The target is a DUF458 domain-containing protein from the Patescibacteria group. Its binding site is a largely helical surface, with a hydrophobic centre bordered by polar side chains and loops.

Target sequence: MFHSPTHGALELPQVRERILLFLAEEPERKYQLVVGTDSQPHNGSGVDFVTTIVIHRIGYGGIYFWQRVVNKKKYVLRQRMYEEETMSLAMAEIVLALLHKDGVTKYDVEIHVDIGQFGKTREMITEIVGMIRGSGYAVKIKPESYAASKIADRYT

Starting binder sequence: QEKLKEEREENKIEYNYVRFFKVLLELVLDKAKKGLVSKETAEQAKKYLKEMEKLEKEYEEILAQ

Structure prediction before any mutation:
Amino acid sequence: MFHSPTHGALELPQVRERILLFLAEEPERKYQLVVGTDSQPHNGSGVDFVTTIVIHRIGYGGIYFWQRVVNKKKYVLRQRMYEEETMSLAMAEIVLALLHKDGVTKYDVEIHVDIGQFGKTREMITEIVGMIRGSGYAVKIKPESYAASKIADRYT
Amino acid sequence: QEKLKEEREENKIEYNYVRFFKVLLELVLDKAKKGLVSKETAEQAKKYLKEMEKLEKEYEEILAQ
């Protein structure tokens, strides 16, 4: 279950539809797709995880969606940061797979994912991002990526 | 015990990296079908995609334990 300030509660197919409509309104513009997860302590115990998806039309506003997951499990800081990155990766994969199926490659979209702090495959990250950049895609991770929650705050 | 827990968390994040990279490589190959990338880039993307498919299967087996 996702939420949007404009459209209320949405399921993933509706999120996809809203993103595609937004891109199609001005197909010649430059866009940023930003995915990130932040967490805060939940009242009393546990952790709130909020994953945010932003489509930013560069210089012309944007739309955004968020999903909240409350976890009663006790997290130390390192575990919480791992979970944030895992949730960001999982959501970015889901969103891109859906949009790829609908031909998003015809738009000029720069991809930002709030990741890159963990993982053994850091060498592969650099290599794959470099190859993707050479193909004309822009993909950015920490520290160059935008924080999705900060961009979403601009539109509330 | 704490070390094993940490290894499982690391394997989970690696799995999600592999899945994310697969989608990005598929986007590159979609451009290649349209003639928008070099032959070298297309061949490299196919090679990496095969590698990601192998890794995905390996991590799925590890995480199923």

The 65-residue minibinder had two helices. Its first helix laid Y17, F20, F21 and L24 against target residues including L89, L96, I115, I125 and I132, while the second covered target M124, I128 and M131. Every residue numbered above 65 belongs to the target. All structures and binding effects were predicted by computation, and none was measured experimentally.

The first variant, E9->A/F20->S, was expected to reduce affinity. Binder E9 had only grazed target Q79 and Y82, whereas F20 had nestled among L89, A92, L96, V113 and I115. No reliable pose was obtained. A small, polar serine would leave that hydrophobic patch uncovered, making it the likelier cause, although the changes were not separated.

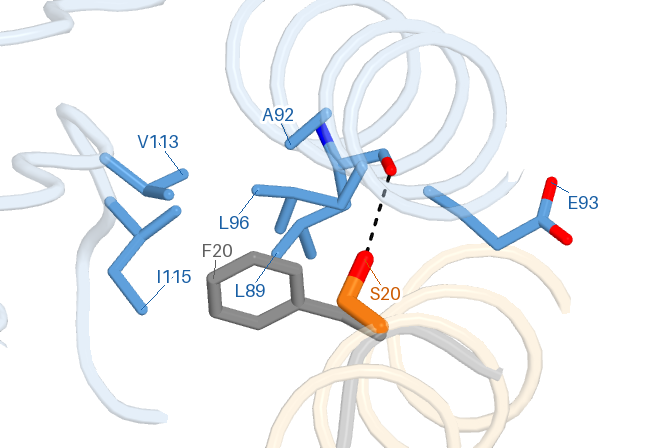
Binder F20->S near target L89, L96 and V113, with the old side chain gray, the new one orange and target residues blue. Each close-up shows one of several predicted models, with close polar atoms joined by dashes; the text follows the consensus of the predictions, so the two can differ.

With E14->K, the modelled interaction got weaker. Binder E14 had rested on the target loop from G119 to T121, hydrogen bonding to the backbone of K120 and T121 and to the T121 side chain. The variant could not be placed with confidence. Lysine's side chain cannot accept hydrogen bonds and would bring positive charge near K120, either of which could explain the loss.

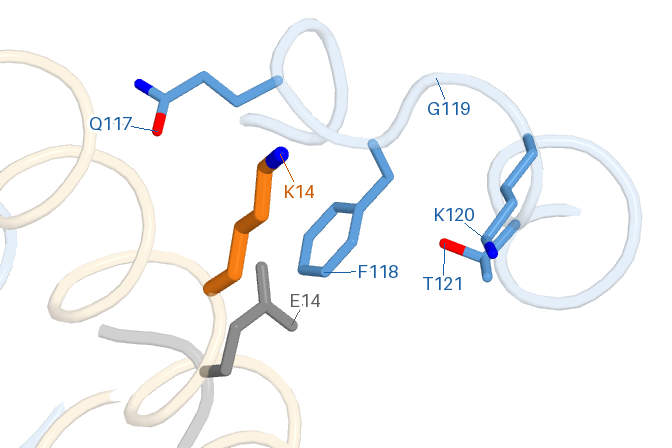
Binder E14->K beside target G119, K120 and T121.

E6->W/F20->P/K31->F/V37->N was far less likely to bind, by the model. Binder E6 and K31 had made only glancing contacts, and V37, in the binder's loop, had touched target S135. No dependable pose emerged. Proline at position 20 would both remove the central aromatic ring and disrupt the first helix, a plausible cause that this combination did not isolate.

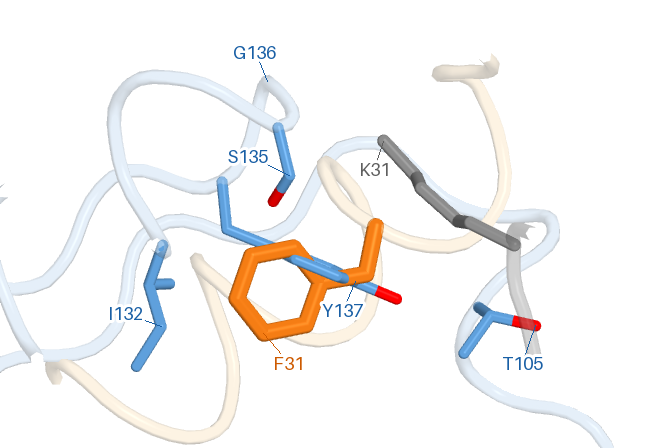
Binder K31->F near target T105, S135 and Y137, with the variant laid onto the earlier design's pose.

E14->T was expected to reduce affinity, and its position on the target was uncertain. Threonine can form hydrogen bonds, but is probably too short to reach the target backbone at K120 and T121. Together with the lysine result, this suggested that the loop favors a long side chain able to accept hydrogen bonds.

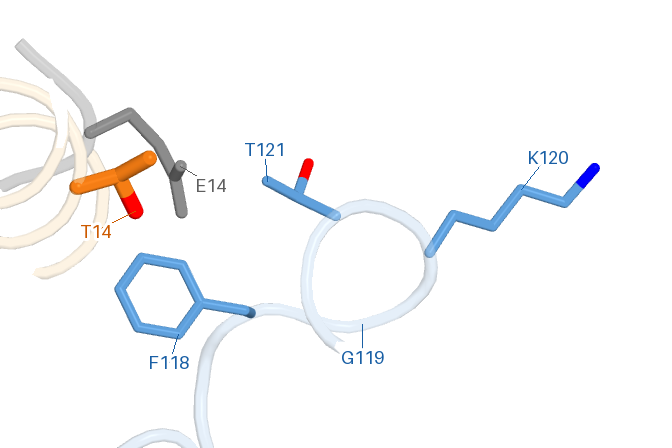
Binder E14->T beside target F118, G119, K120 and T121.

For E2->K/F20->I/E26->Y/D30->A, the modelled interaction got weaker, leaving the starting design as the running best. Binder E2 had brushed target Q79, while E26 had skimmed H100 and D30 had leaned against it. Isoleucine kept position 20 hydrophobic but may have filled less of the space around target L89 and L96. Without a reliable pose, the cause remained unresolved.

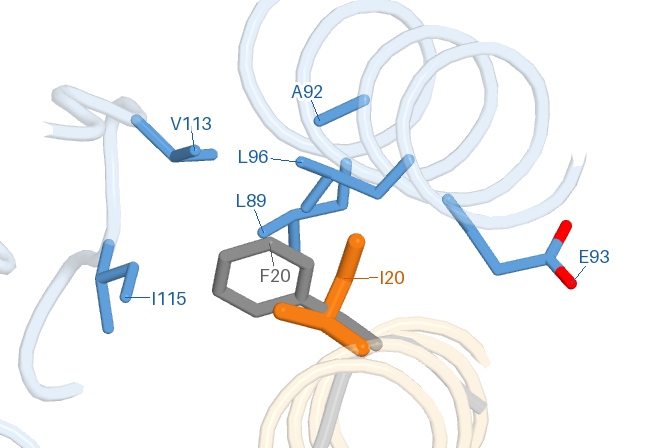
Binder F20->I among target L89, A92, L96, V113 and I115.

K12->M/Y17->L was expected to enhance affinity and became the running best. Binder L17 kept the tyrosine's packing against target L89, I115 and I125, but gave up its hydrogen bonds to E85 and the backbone of G116 and F118. M12 touched target T86 more lightly than lysine had, and binder I13 and E14 lost some loop contacts. A compact aliphatic residue may fit position 17 better, with no hydroxyl to strip of water.

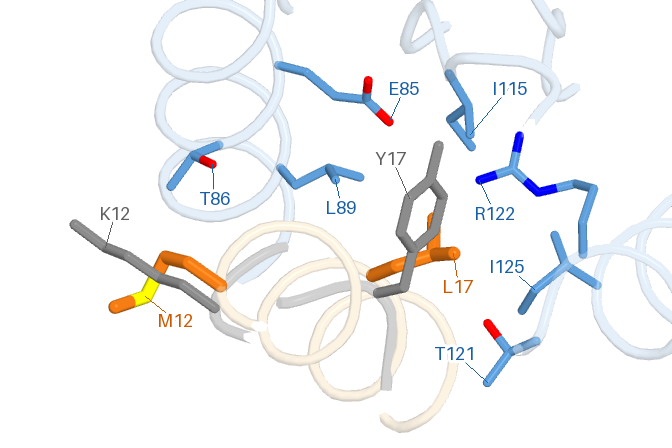
Binder K12->M/Y17->L near target E85, T86, L89, I115 and I125.

E2->W/F21->V/A45->W/Y48->I made the modelled interaction much weaker. Binder W2 lost the salt bridge to target R78, and V21 no longer reached V129. On the second helix, W45 touched target S135, but I48 retained only I128, losing M124, M131 and a hydrogen bond to E127. Shrinking both aromatic residues probably left this target helix poorly covered, though no single change could be blamed.

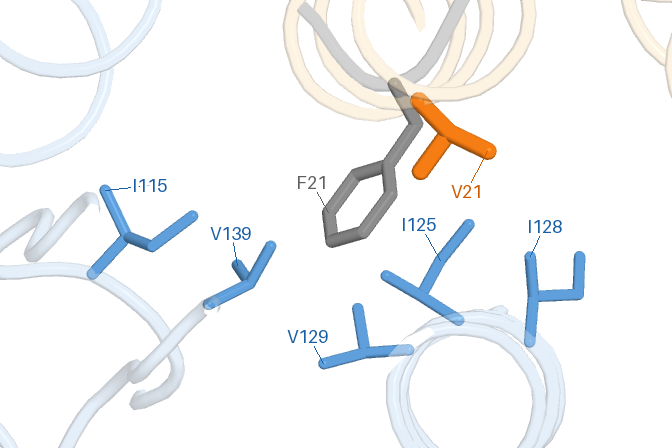
Binder F21->V near target I125, I128 and V129.

The reversion L17->Y was less likely to bind, by the model. Tyrosine recovered its hydrogen bonds to target E85, G116 and F118, while binder E2 and E9 lost their salt bridges to R78 and F20 lost contact with E93. Because M12 stayed in place, this variant isolated a preference for leucine at position 17. The larger ring may shift the helix enough to offset its hydrogen bonds.

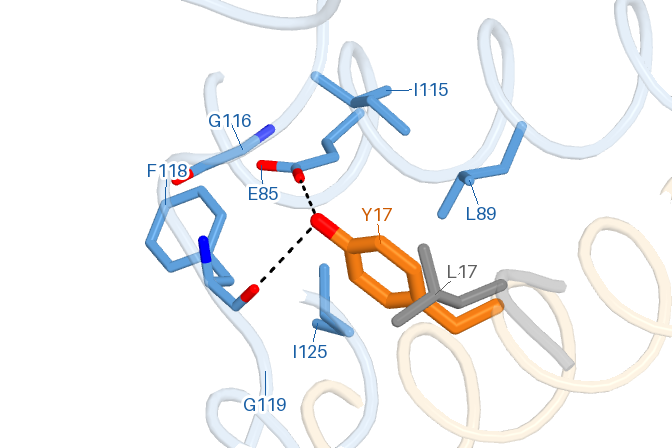
Binder L17->Y near target E85, L89, G116 and F118.

L24->K was expected to reduce affinity sharply. Binder L24, on the first helix, had packed against target I132, Y137 and V139, and the lysine variant had no trustworthy pose. The likely reason was the cost of burying a charge in this hydrophobic patch.

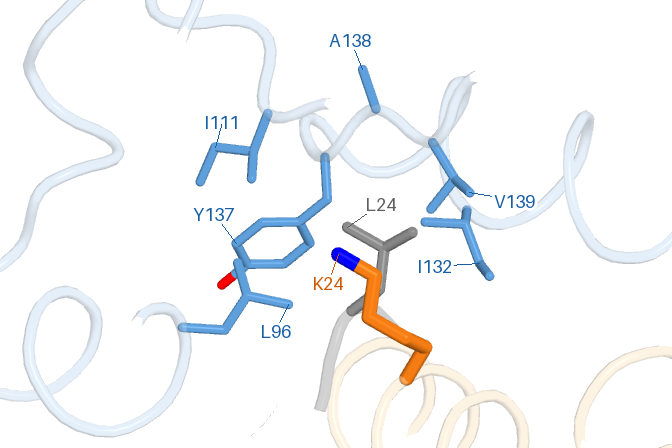
Binder L24->K near target L96, I132, Y137 and V139.

By the model, E9->M/E14->Q/L25->P/D30->N was far less likely to bind. It removed the binder's acidic groups facing target R78, the T121 loop and H100, and replaced L25, which had touched I128. The complex could not be modelled confidently. Proline probably distorted the first helix, but its effect could not be distinguished from that of the lost charges.

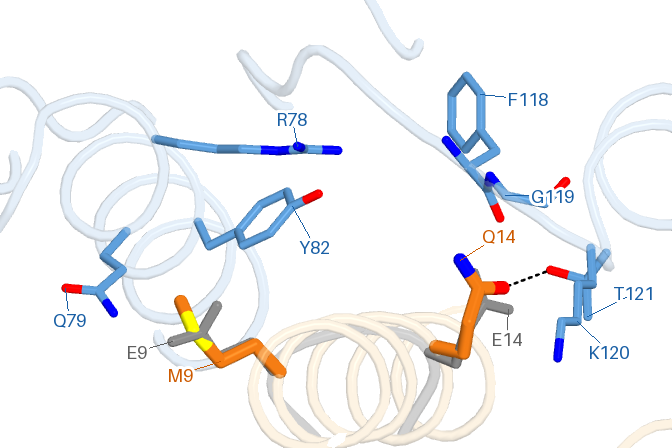
Binder E9->M/E14->Q near target R78, Y82, K120 and T121.

The modelled interaction got far weaker with E6->I/E9->R/E10->Y/F20->N. Binder E6 and E9 had engaged target R78, and E10 had hydrogen bonded to Y82. No reliable pose showed the new contacts, but R9 could repel R78, and N20 would put a polar amide in the hydrophobic centre of the site.

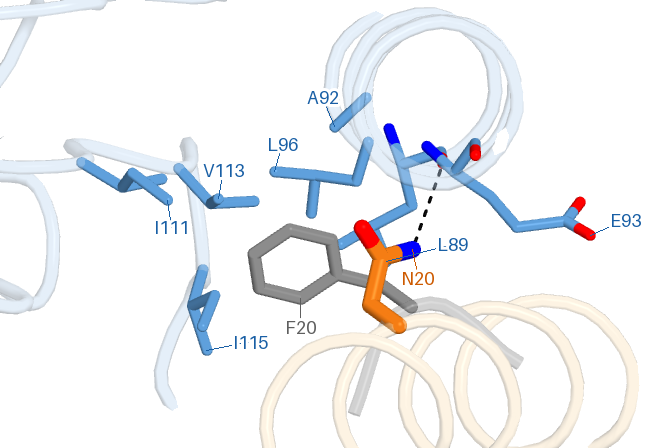
Binder F20->N among target L89, A92, L96, I111 and V113.

A large reduction in affinity was expected for E7->D/E9->D/E10->Y/L27->Y. Binder E7 had scarcely met target K120, but E9 had paired with R78, E10 had bonded to Y82, and L27 had sat among L96, H100 and Y137. Aspartate might fall short of R78, and either tyrosine might crowd its neighbors, although the pose was too uncertain to tell.

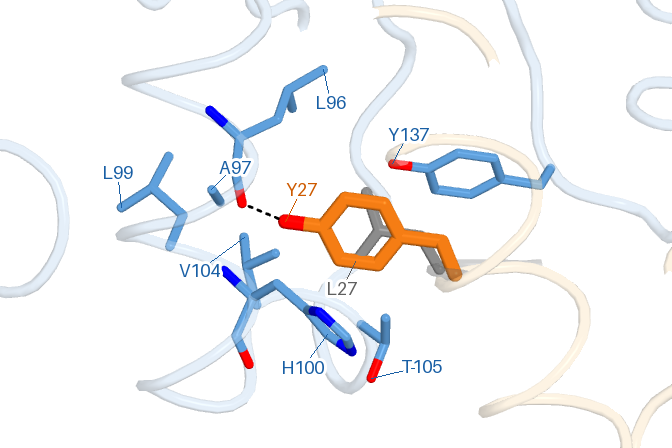
Binder L27->Y near target L96, H100, T105 and Y137.

I13->V was more likely to bind, by the model, and was carried forward. Binder V13 packed against target Y82 and E85, just as isoleucine had. Nearby, binder E9 settled against target Q79 and M12 against T86, while E2 and E9 lost their salt bridges to R78. The smaller side chain may have let the helix seat better, but the contacts did not clearly explain the gain.

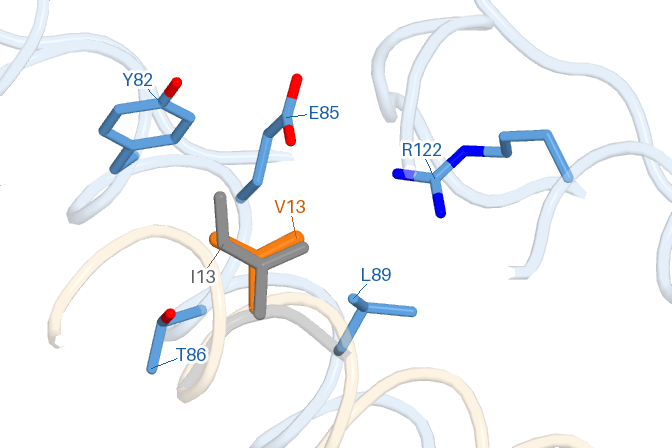
Binder I13->V near target Y82, E85 and T86.

V13->I/L17->Y/L27->A/V28->I was expected to reduce affinity greatly. Binder I13 and Y17 contacted target F118, and Y17 again hydrogen bonded to E85. Farther along the helix, A27 lost target L96 and T105, and I28 lost S135. The variant undid two changes that had each been favored in isolation, and the reduced packing at position 27 may have added to the cost.

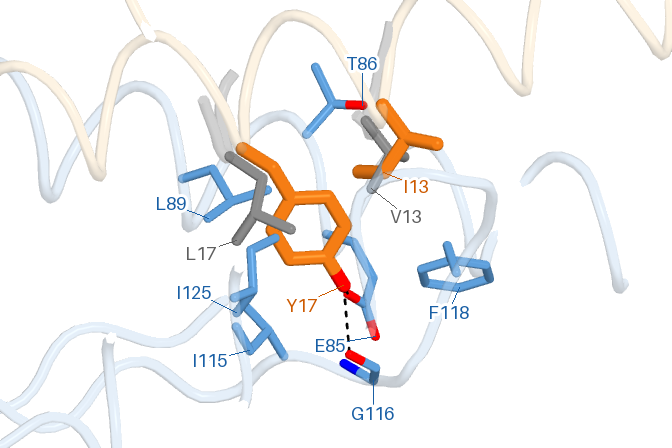
Binder V13->I/L17->Y near target E85, L89, I115 and F118.

E6->L left the modelled interaction about the same and was not retained. Near the start of the binder's first helix, leucine gave up a salt bridge to target R78, kept the packing against R78 and Y82, and added Q79. The extra packing may have balanced the lost charge pair at this edge of the site.

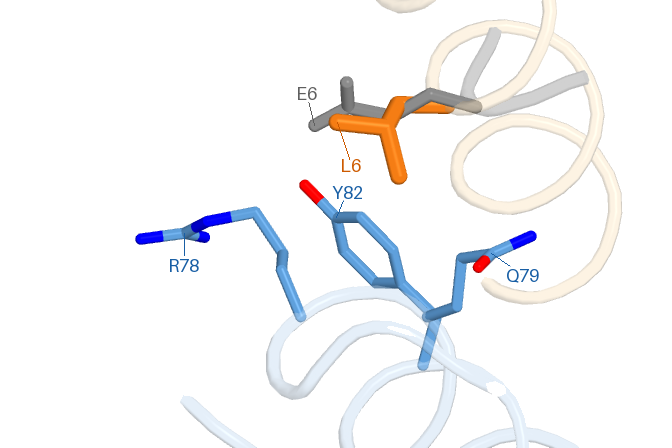
Binder E6->L beside target R78, Q79 and Y82.

Expected affinity was essentially unchanged by E6->L/L17->I/Q44->K/E51->Q, so the running best stood. Binder L6 again lay against target R78, Q79 and Y82, and I17 kept L89 and I125 while exchanging R122 for I115. On the second helix, K44 and Q51 preserved contacts with target M131 and M124, respectively. Unless opposing effects cancelled, position 17 tolerated another aliphatic residue, and charge mattered little at positions 44 and 51.

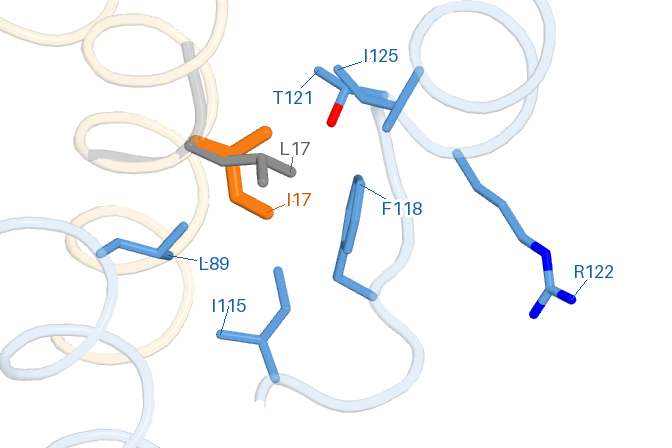
Binder L17->I near target L89, I115, R122 and I125.

With K5->E/E9->A/N16->Y/L27->M, the modelled interaction got stronger, giving a new running best. Binder N16 had touched only target L89, whereas Y16 spread across T86, L89 and A90. A9 kept target Q79 and Y82 but lost a salt bridge to K73, M27 kept H100, T105 and Y137 but lost L96, and E5 remained marginal. The broader coverage by tyrosine was a plausible source of the gain, but it was not tested alone.

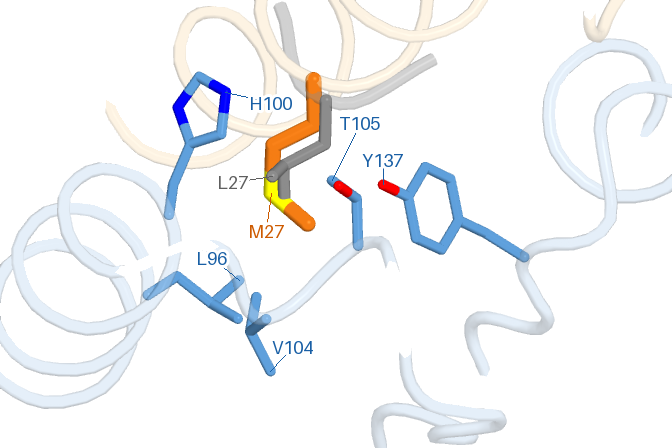
Binder L27->M near target L96, H100, T105 and Y137.

Q44->E/E51->M was about as likely to bind as the running best, by the model, and was not kept. These second-helix positions still touched target M131 and M124, respectively. Binder E14 and L17 regained contacts with target R122, and V28 with I132, without a net benefit. Both changed positions again appeared tolerant of different chemistry.

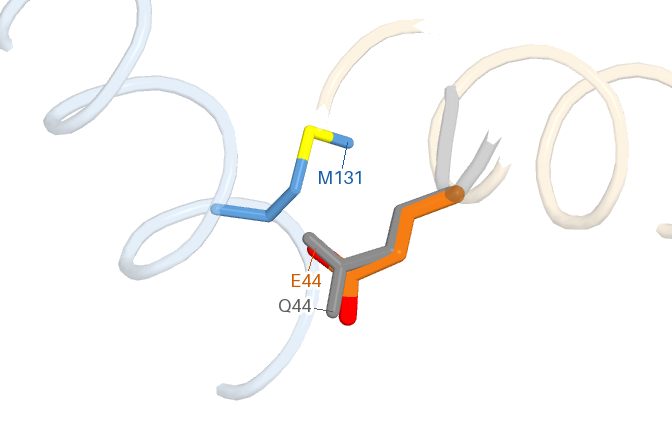
Binder Q44->E beside target M131.

The best design overall carried K5->E/E9->A/K12->M/I13->V/N16->Y/Y17->L/L27->M. These changes together were expected to enhance affinity greatly over the starting design, and the interface was predicted with confidence.

Final binder sequence: QEKLEEERAENMVEYYLVRFFKVLLEMVLDKAKKGLVSKETAEQAKKYLKEMEKLEKEYEEILAQ

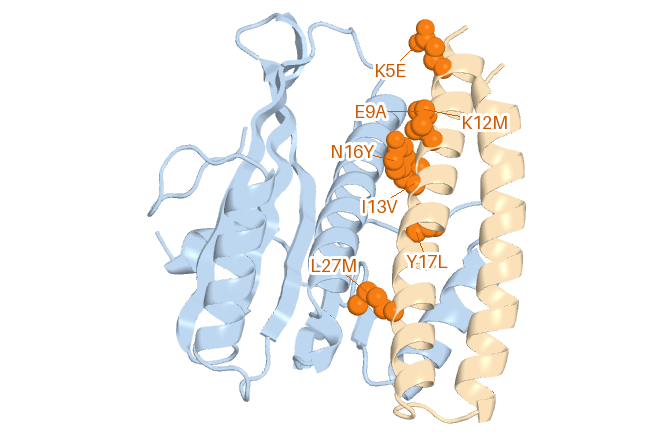
The whole final complex, with the target pale blue, the binder pale orange and side chains that differ from the start shown as orange spheres.

Against this target, the predictions favored an unbroken first helix with a hydrophobic face. Binder F20 covered target L89, A92, L96 and V113, and L24 covered L96, I132 and V139. Every variant replacing either fared worse, although F20 was never changed alone. Binder F21 and Y48 supplied aromatic packing around target I128, and glutamate at position 14, hydrogen bonded to target T121, was preferred to lysine or threonine. Near target E85 and L89, compact aliphatic residues were favored: valine over isoleucine at binder position 13, and leucine over tyrosine at 17, despite tyrosine's hydrogen bonds. Binder Y16 and M27 were supported only as part of a group.

Peripheral binder positions 6, 44 and 51 accepted varied side chains, and individual salt bridges to target R78 appeared dispensable. The predictions argued against a charge at position 24 and, on the evidence of combined changes, against polar residues at 20, proline within the first helix, and smaller side chains at 20, 21, 27 and 48.